An antibody against a charged helical face of NusA

A protein surface rich in glutamate, aspartate and lysine poses a chemical problem: its charges are already well served by water, and a binder must replace what it displaces. The site studied here, on the archaeal transcription elongation factor NusA, mixed such residues with aliphatic side chains along helices and nearby loops. All structures and binding outcomes below came from computer modelling, with nothing measured.

Target sequence: MKSPICDICLKSGILCPGCQEKVIKGEISELEVEISLKLYNLLQKYKMPQELTFHKAIETDDTVVLVVGENQIGTIVGKGGKVVKSLQKDLEKKIRVIENTDDIKKIAQDLIHPARIAGINILYLPGGGTKKKLRIPVEDEKKLPIDTSIVEDIILRMAGESVDVVIE

Starting antibody Fv: VH: EVQLAESGGGLVQPGGSLRLSCAASGFKLSRYRMHWVRQVTGNGLEWVSTIRGDVLISYSDSVKGRFTVSRENAKNALFLQINGLRAGDTAVYYCARLGVDDKRYLALWGRGTLVTVSS VL: DIQMTQSPSSLSASLGDRVTITCRASQTVYDYLNWYQQKPGKAPKLLIYGASSLEIGVPSRFSGSGSGTDFTLTISSLQPEDFATYYCQQQLLFPTATFGQGTRLEIK

Here is the predicted structure of the unmutated complex.
């Protein structure tokens, strides 16, 4: 398992001076340390694949978004979602898992599943420039696990792009 | 209103055990790093234990192996199991919350609970 | 554990005096150093966090300085309510969080 903290820290449950300095500098959050240690223990407890990369956690008021390696969402949500359920119980927050990518459509799809992105429109702004509008079907509004404003915020953090997420 | 309330202190014989409780109101314990700190009457403050989640736990050298910190999210409560008590463990025990901006300060304190170890 | 050593252990001073209390860590704590005031029978009150940041509601006569291993609390002009015990505290959770032994400030 790869994480924001090193292998020695994962195995011992104690931060080395290097990882502690990263936390102090704000390069790693205390939440990311907690999740790293919890994931390491849960993957071993449930005998799940250890080929997981946990890149970072993005915390909102009621949700924590876990950013993992490409094609690794299934590693965390596998075996009936035991890992996610345990994390939700411990953190008392909802957990969403996304891949480490700047693909705006992929980010949005992972966040809002089982709701869908119906399409992406390009808006031409007054004074020049463009902005993307990600459309969610009206019939999927009840399926949304998180607010559209949170989806917009995560896309900004992951892809560096400001978008509008709308229900139409 | 944000508050911490300790309980479970009392008089105990050497070698005995107590379970201290800290009830939180106005916030969720699971979202903060929480501390136990003790003070012998007329003496300085001594850090005892820190907990965040169930995996980020540390103890002072003076209590390792004898004390166990835990939390119960359903009760929104922090606990300290104190075993093998000695005369030197006689103190007021405080629970405390780390501040909101992750600057790692103890901004919220309870009133404390007294543990007395009789000879 | 990281050892925190305060100096002096006690200090007598008069109203209006400038007072300086020092704190030394056995290893670097960067700027994760807090100062607390405690009056008899009461829980400690935070004065300074992050070595130099003044907590809301704390009078501007209190100031903190330093980084790494050496820190100073200064009271620029003592007031009657400032006679108390003062503690420094390092807040590096990983490996430990520890307090200095305290400095008792008494009226002369």
């Amino acid at each position: 398992m790869k994480s924001p903290i090193c292998d020695i820290c994962l195995k011992s449950g104690i931060l080395c001076p290097g990882c502690q300095e990263k936390v102090i500098k704000g390069e790693i959050s205390e939440l990311e340390v907690e999740i790293s240690l919890k994931l390491y223990n849960l993957l071993q407890k449930y005998k799940m694949p250890q080929e997981l990369t946990f890149h970072k956690a993005i915390e909102t008021d009621d949700t924590v978004v876990l950013v993992v390696g490409e094609n690794q969402i299934g590693t965390i949500v596998g075996k009936g979602g035991k890992v996610v359920k345990s994390l939700q119980k411990d953190l008392e927050k909802k957990i969403r898992v996304i891949e480490n990518t700047d693909d705006i459509k992929k980010i949005a799809q992972d966040l809002i599943h089982p709701a869908r992105i119906a399409g992406i429109n390009i808006l031409y702004l007054p004074g020049g420039g463009t902005k993307k509008k990600l459309r969610i079907p009206v019939e999927d509004e009840k399926k949304l696990p998180i607010d559209t404003s949170i989806v917009e915020d995560i896309i900004l953090r992951m892809a560096g792009e400001s978008v509008d997420v709308v229900i139409e | 209103e944000v508050q911490l309330a300790e309980s479970g202190g009392g008089l105990v014989q050497p070698g005995g055990s107590l379970r201290l409780s800290c009830a939180a109101s106005g916030f969720k314990l699971s979202r903060y790093r929480m501390h136990w700190v003790r003070q012998v009457t007329g003496n300085g403050l001594e850090w005892v234990s820190t907990i965040r989640g169930d995996v980020l736990i540390s103890y002072s050298d003076s209590v390792k192996g004898r004390f166990t910190v835990s939390r119960e999210n359903a009760k929104n409560a922090l606990f300290l199991q104190i075993n093998g008590l000695r005369a030197g463990d006689t103190a007021v025990y405080y629970c405390a919350r780390l501040g909101v901006d992750d600057k790692r300060y103890l901004a919220l304190w309870g009133r404390g609970t007294l543990v007395t170890v009789s000879s | 554990d990281i050892q925190m050593t305060q100096s002096p252990s006690s200090l007598s001073a008069s109203l209006g005096d400038r007072v300086t209390i020092t704190c030394r860590a056995s290893q670097t704590v960067y700027d994760y150093l807090n100062w607390y005031q405690q009056k008899p029978g009461k829980a400690p009150k935070l004065l300074i966090y992050g070595a130099s940041s003044l907590e809301i509601g704390v009078p501007s006569r209190f100031s903190g300085s330093g980084s790494g291993t050496d820190f100073t609390l200064t009271i620029s002009s003592l007031q009657p309510e400032d006679f108390a015990t003062y503690y420094c505290q390092q807040q590096l959770l990983f490996p430990t969080a520890t307090f200095g032994q305290g400095t008792r400030l008494e009226i002369k």

Heavy and light chain residues carry the prefixes H: and L:, and target residues carry none. Numbering is sequential along each chain rather than by an antibody scheme.

In the starting model, CDR-H2 lay against the helix bearing E30 to K38, CDR-H1 and the heavy framework met K89 to K93, and the light chain gathered around I24. Each mutant was compared with the reference, the best design up to that point.

The first mutant was H:R52N/L:P95F. H:R52 had packed against E30 and formed salt bridges with E30 and E34, while L:P95 only grazed Q20. Predicted affinity was far lower. No reliable pose emerged, so new contacts could not be assigned. A short, neutral asparagine cannot replace the salt bridges, but the bulky phenylalanine may also have contributed.

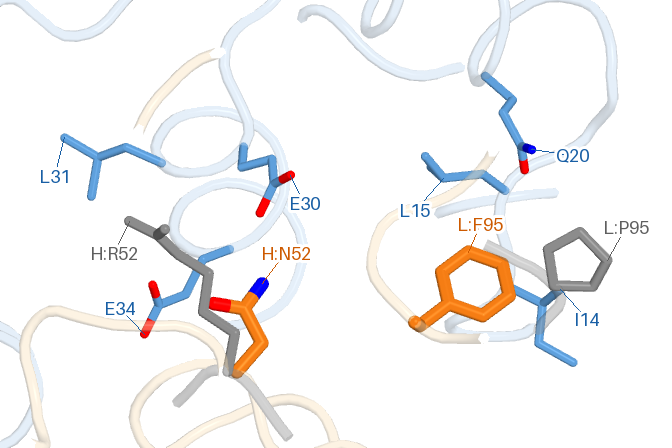
H:R52N/L:P95F overlaid on the reference pose near Q20, E30 and E34, with old side chains gray, new ones orange and target residues blue. Throughout, dashed lines are the polar contacts of just the one model drawn; some don't hold up in repeat predictions, and the text doesn't count them.

H:V55I added a methylene group to a valine that rested on E34, L37 and K38. The modelled interaction became much weaker, and the antibody's placement was uncertain. Both residues are hydrophobic and β-branched, so the result suggested a fit with little spare room.

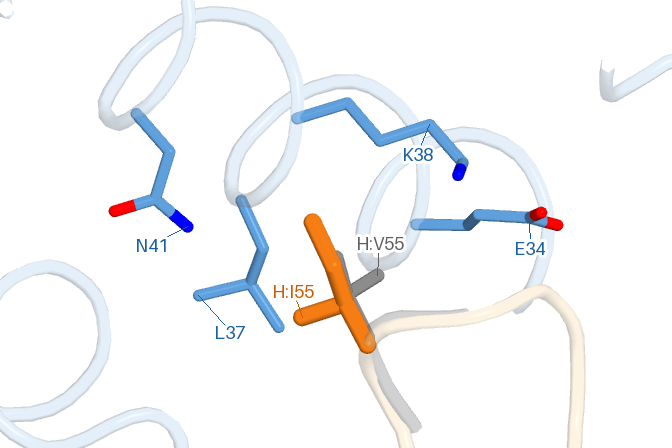
H:V55I beside E34, L37, K38 and N41.

H:R52M/L:L92Y replaced the arginine between E30 and E34 together with a leucine that touched I24. This mutant was predicted to bind far more weakly, without a dependable pose. Methionine keeps much of arginine's length but none of its charge, and tyrosine is broader than leucine. Either difference could have mattered.

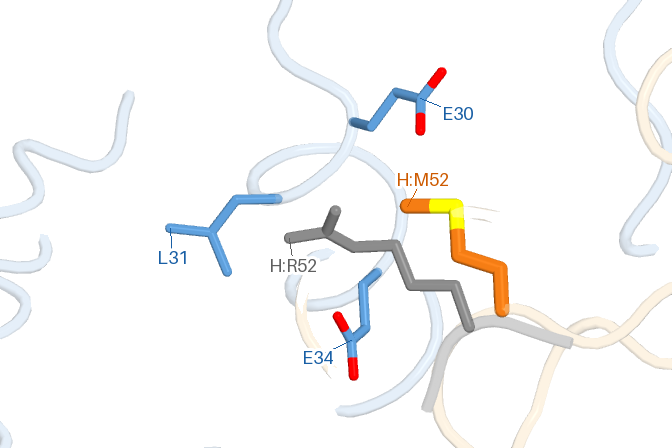
The H:R52M substitution near E30, L31 and E34.

L:Y30I exchanged an aromatic ring in CDR-L1, packed against I24, for a branched aliphatic group. Predicted affinity fell steeply, and the model settled on no clear arrangement. Hydrophobicity alone was apparently insufficient, perhaps because isoleucine lacks the ring's reach and flat face.

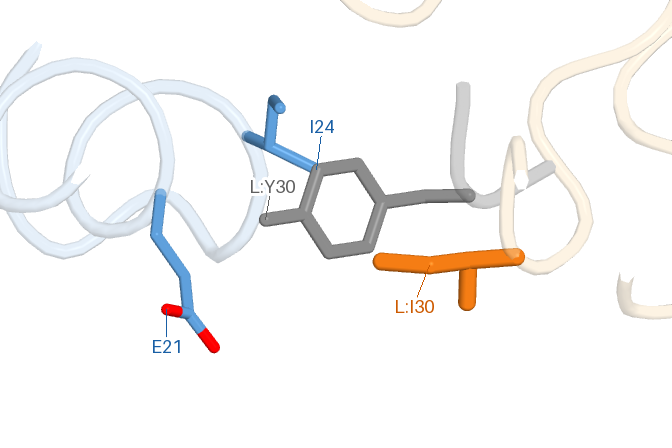
L:Y30I next to E21 and I24.

L:Y30K put a flexible cation in place of the same ring on I24. The modelled interaction was again much weaker, with no trustworthy pose. Although E21 lay nearby as a possible partner, so did K25, and a thin lysine chain would probably cover I24 poorly. Both replacements pointed to the value of the ring.

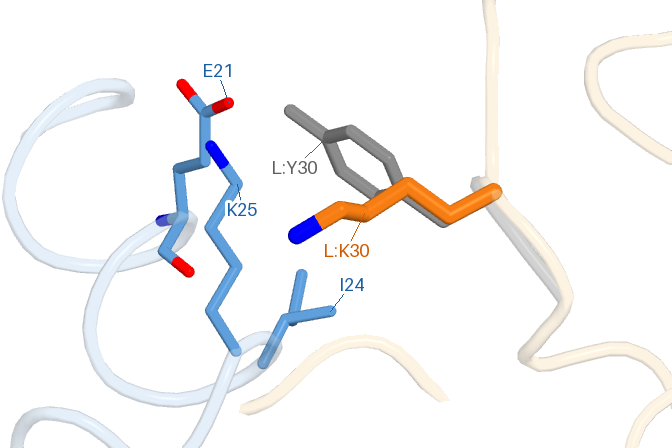
L:Y30K superimposed on the reference pose by E21, I24 and K25.

H:R31E/H:V55Y altered separate parts of the interface. H:R31 had hydrogen-bonded to the E92 backbone and packed against K93 despite their like charges, and H:V55 had lain on E34, L37 and K38. The pair was predicted to bind much more weakly and could not be placed with confidence. Glutamate might have complemented K93, but its side chain cannot donate a hydrogen bond to a backbone carbonyl. Tyrosine may also have crowded a position where even isoleucine had fared badly.

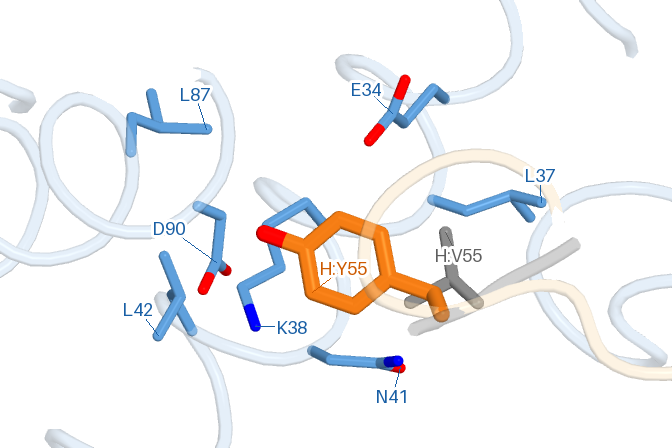
The H:V55Y substitution overlaid on the reference pose among E34, L37, K38 and neighbouring residues.

H:L56S made a small polar residue of the leucine that covered V33, E34 and L37. Predicted affinity dropped sharply, and no pose was well defined. Serine would probably have left this nonpolar stretch of helix uncovered.

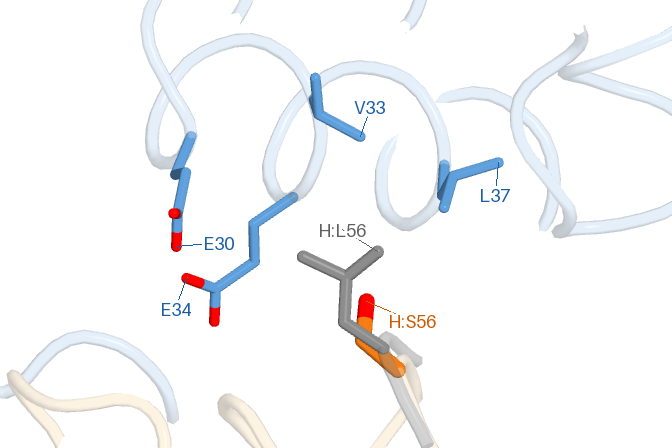
H:L56S laid onto the reference pose near E30, V33, E34 and L37.

H:L56V kept the hydrophobic character of that contact with V33, E34 and L37 while shortening the side chain. The modelled interaction weakened greatly, and the pose was unresolved. Together with serine, valine suggested that the position needed leucine's reach, since branching closer to the backbone projects less surface toward the helix.

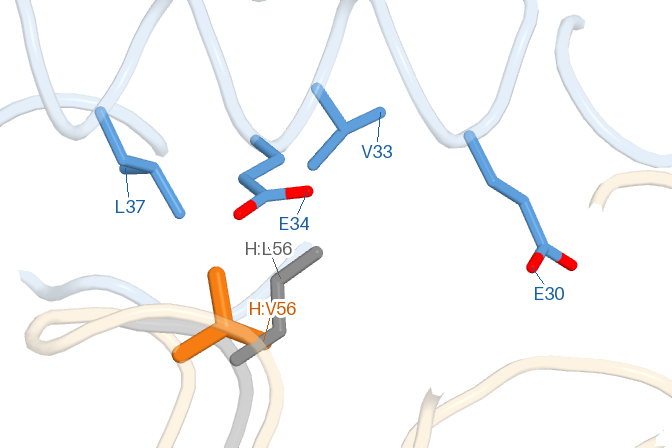
H:L56V facing E30, V33, E34 and L37.

H:R52K/H:R104P changed the arginine paired with E30 and E34, along with a CDR-H3 arginine that had no persistent target contact. Predicted affinity was far lower, with no credible pose to inspect. Lysine retains the charge but lacks the broad guanidinium group that can span neighbouring carboxylates. Proline, however, could have distorted CDR-H3, so lysine could not be blamed alone.

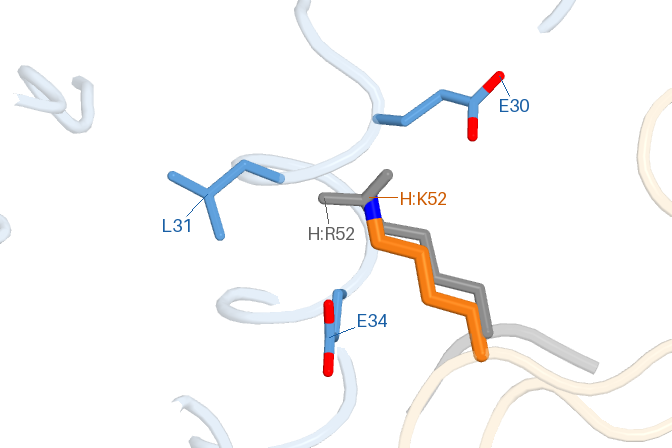
The H:R52K substitution placed on the reference pose near E30, L31 and E34.

H:R31Y/H:R52G removed both the arginine at E92 and K93 and the one at E30 and E34. The mutant was predicted to bind much more weakly, and its orientation remained uncertain. Glycine offers no side chain to the glutamates and tyrosine no positive charge, though their separate effects were unknown.

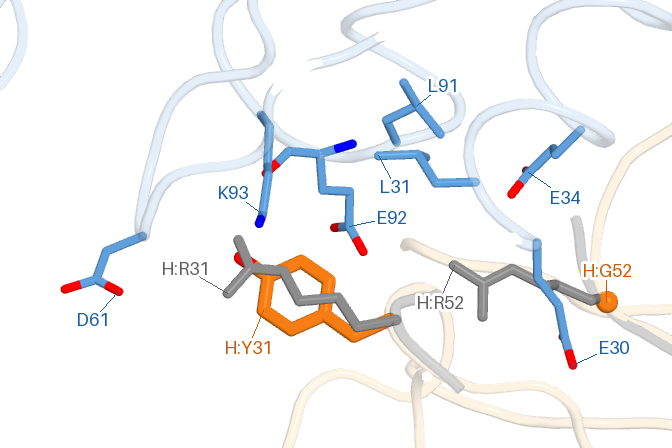
H:R31Y/H:R52G overlaid on the reference pose, with E30, E34, E92 and K93 among the residues shown.

H:R31V on its own replaced the arginine that bonded to the E92 backbone and leaned on K93. A large loss of predicted affinity followed, again without a reliable pose. Like glutamate and tyrosine, valine removed the repulsion from K93, but arginine's long, hydrogen-bonding side chain seemed to be worth more than that relief.

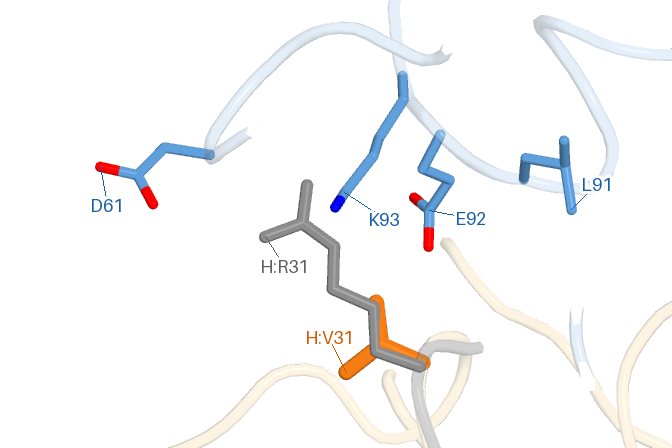
H:R31V superimposed on the reference pose near D61, L91, E92 and K93.

L:P95Q replaced the CDR-L3 proline that lightly touched Q20. The modelled interaction became much stronger, and this mutant became the reference. The glutamine itself still only brushed Q20. Elsewhere, H:R104 gained hydrogen bonds to the backbone of V23 and I24, and H:S30 to that of L91. H:R52 lost its salt bridge with E30, L:Y32 its packing on I24, and L:F94 its packing on L15. Local contacts did not explain the gain, but releasing proline's backbone constraint may have let the loops settle differently. Phenylalanine there had been tested only alongside H:R52N, so the importance of glutamine itself remained open.

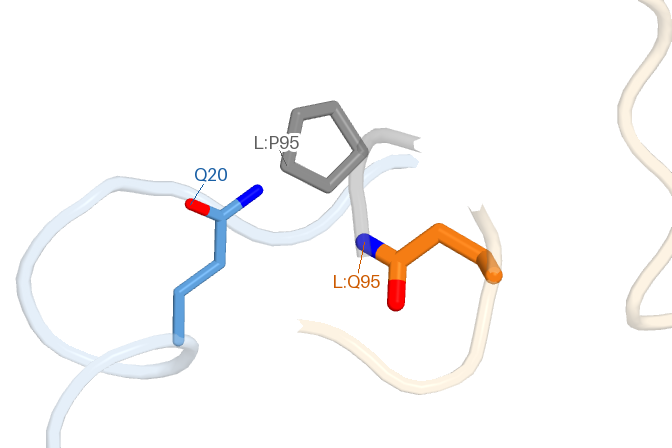
L:P95Q near Q20, with the previous binder laid onto the new pose.

H:R52Y, made with L:P95Q retained, replaced an arginine that now packed on E30 and formed a salt bridge with E34. Predicted affinity was much lower, and no convincing pose was found. As the only isolated substitution at this position, it gave the clearest evidence for arginine. A large neutral ring was presumably a poor match for the glutamates.

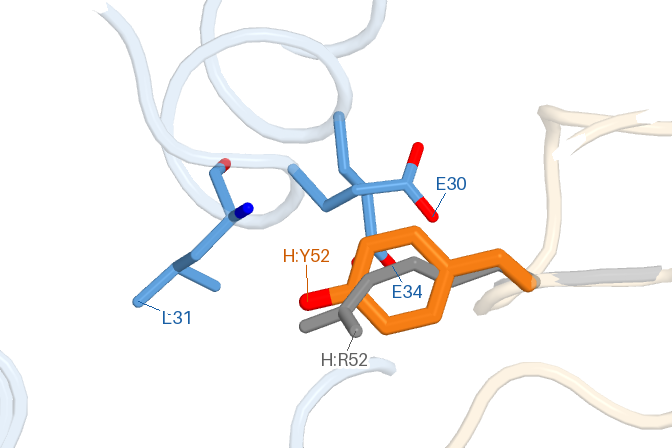
H:R52Y overlaid on the reference pose beside E30, L31 and E34.

H:R104M replaced the arginine now bonded to the backbone of V23 and I24. This mutant was predicted to bind more weakly, though the decline was less severe than the earlier ones. Methionine made only a glancing contact with Q20. H:R31 gained a salt bridge with E59, and H:L56 and L:Y32 gained packing on L37 and I24 respectively. Meanwhile H:K28 lost its salt bridge with E92, and H:S30 lost its L91 bond and its packing on E92. The likely cause was that methionine has no side-chain donor for backbone carbonyls.

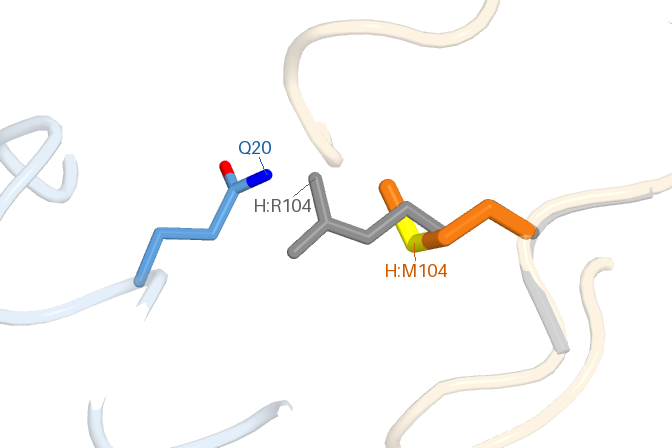
H:R104M near Q20, with the reference binder laid onto the mutant's pose.

H:S30G/H:D102N changed a serine that hydrogen-bonded to the L91 backbone and to E92, on which it also packed, and a CDR-H3 aspartate with no lasting target contact. Predicted affinity was higher, and the pair was carried forward. H:G30 bonded to E92 through its backbone, while H:N102 remained without a steady partner. H:R31 gained a salt bridge with D62 and no longer had its charge close to that of K93, although the H:K28 salt bridge with E92 and the H:R104 bond to I24 were lost. Glycine may have helped CDR-H1 adjust, or removing a negative charge may have suited the acidic site. Neither substitution was tested alone.

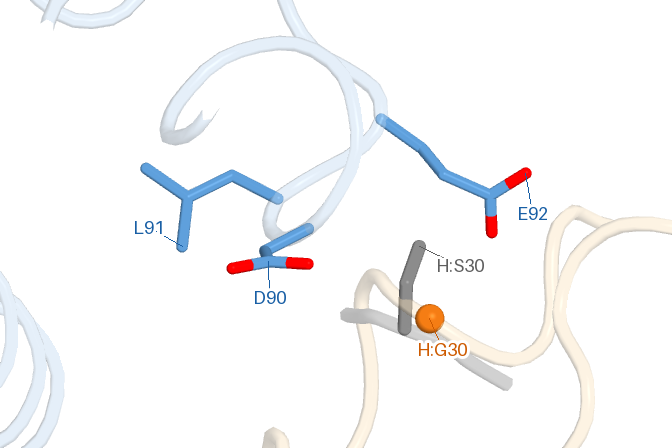
The H:S30G substitution beside D90, L91 and E92.

The best design was therefore H:S30G/H:D102N/L:P95Q. It was predicted to bind far more tightly than the starting antibody, with moderate confidence in the modelled interface.

Final sequence: VH: EVQLAESGGGLVQPGGSLRLSCAASGFKLGRYRMHWVRQVTGNGLEWVSTIRGDVLISYSDSVKGRFTVSRENAKNALFLQINGLRAGDTAVYYCARLGVDNKRYLALWGRGTLVTVSS VL: DIQMTQSPSSLSASLGDRVTITCRASQTVYDYLNWYQQKPGKAPKLLIYGASSLEIGVPSRFSGSGSGTDFTLTISSLQPEDFATYYCQQQLLFQTATFGQGTRLEIK

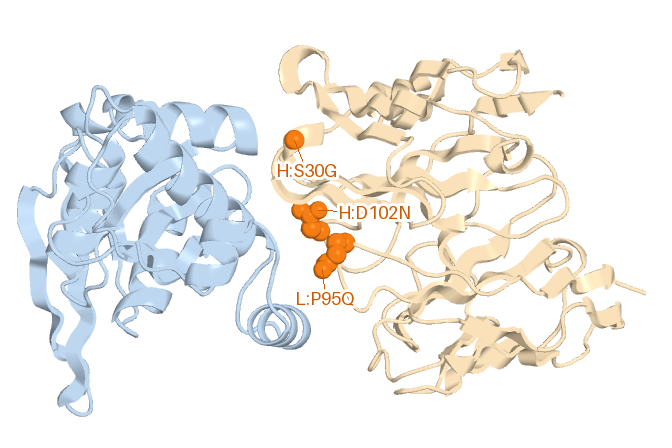
The final complex, with the target pale blue, the binder pale orange and side chains that differ from the start shown as orange spheres.

For this target, the predictions favored arginines facing carboxylates and backbone carbonyls: H:R52 at E34, H:R31 at D62 and the E92 backbone, and H:R104 at the V23 backbone. They also favored closely sized nonpolar contacts, with H:V55 and H:L56 on the helix around V33 to L37 and the ring of L:Y30 on I24. H:R33 at E30, H:D54 at K38, and H:R71 and H:N73 along the backbone at K89 and D90 persisted but were never varied. The gains came at the margins, from glutamine in place of L:P95 and from H:G30 combined with H:N102. The changes to avoid were neutralizing the contacting arginines, enlarging H:V55, shortening H:L56 and giving up the aromatic ring on I24.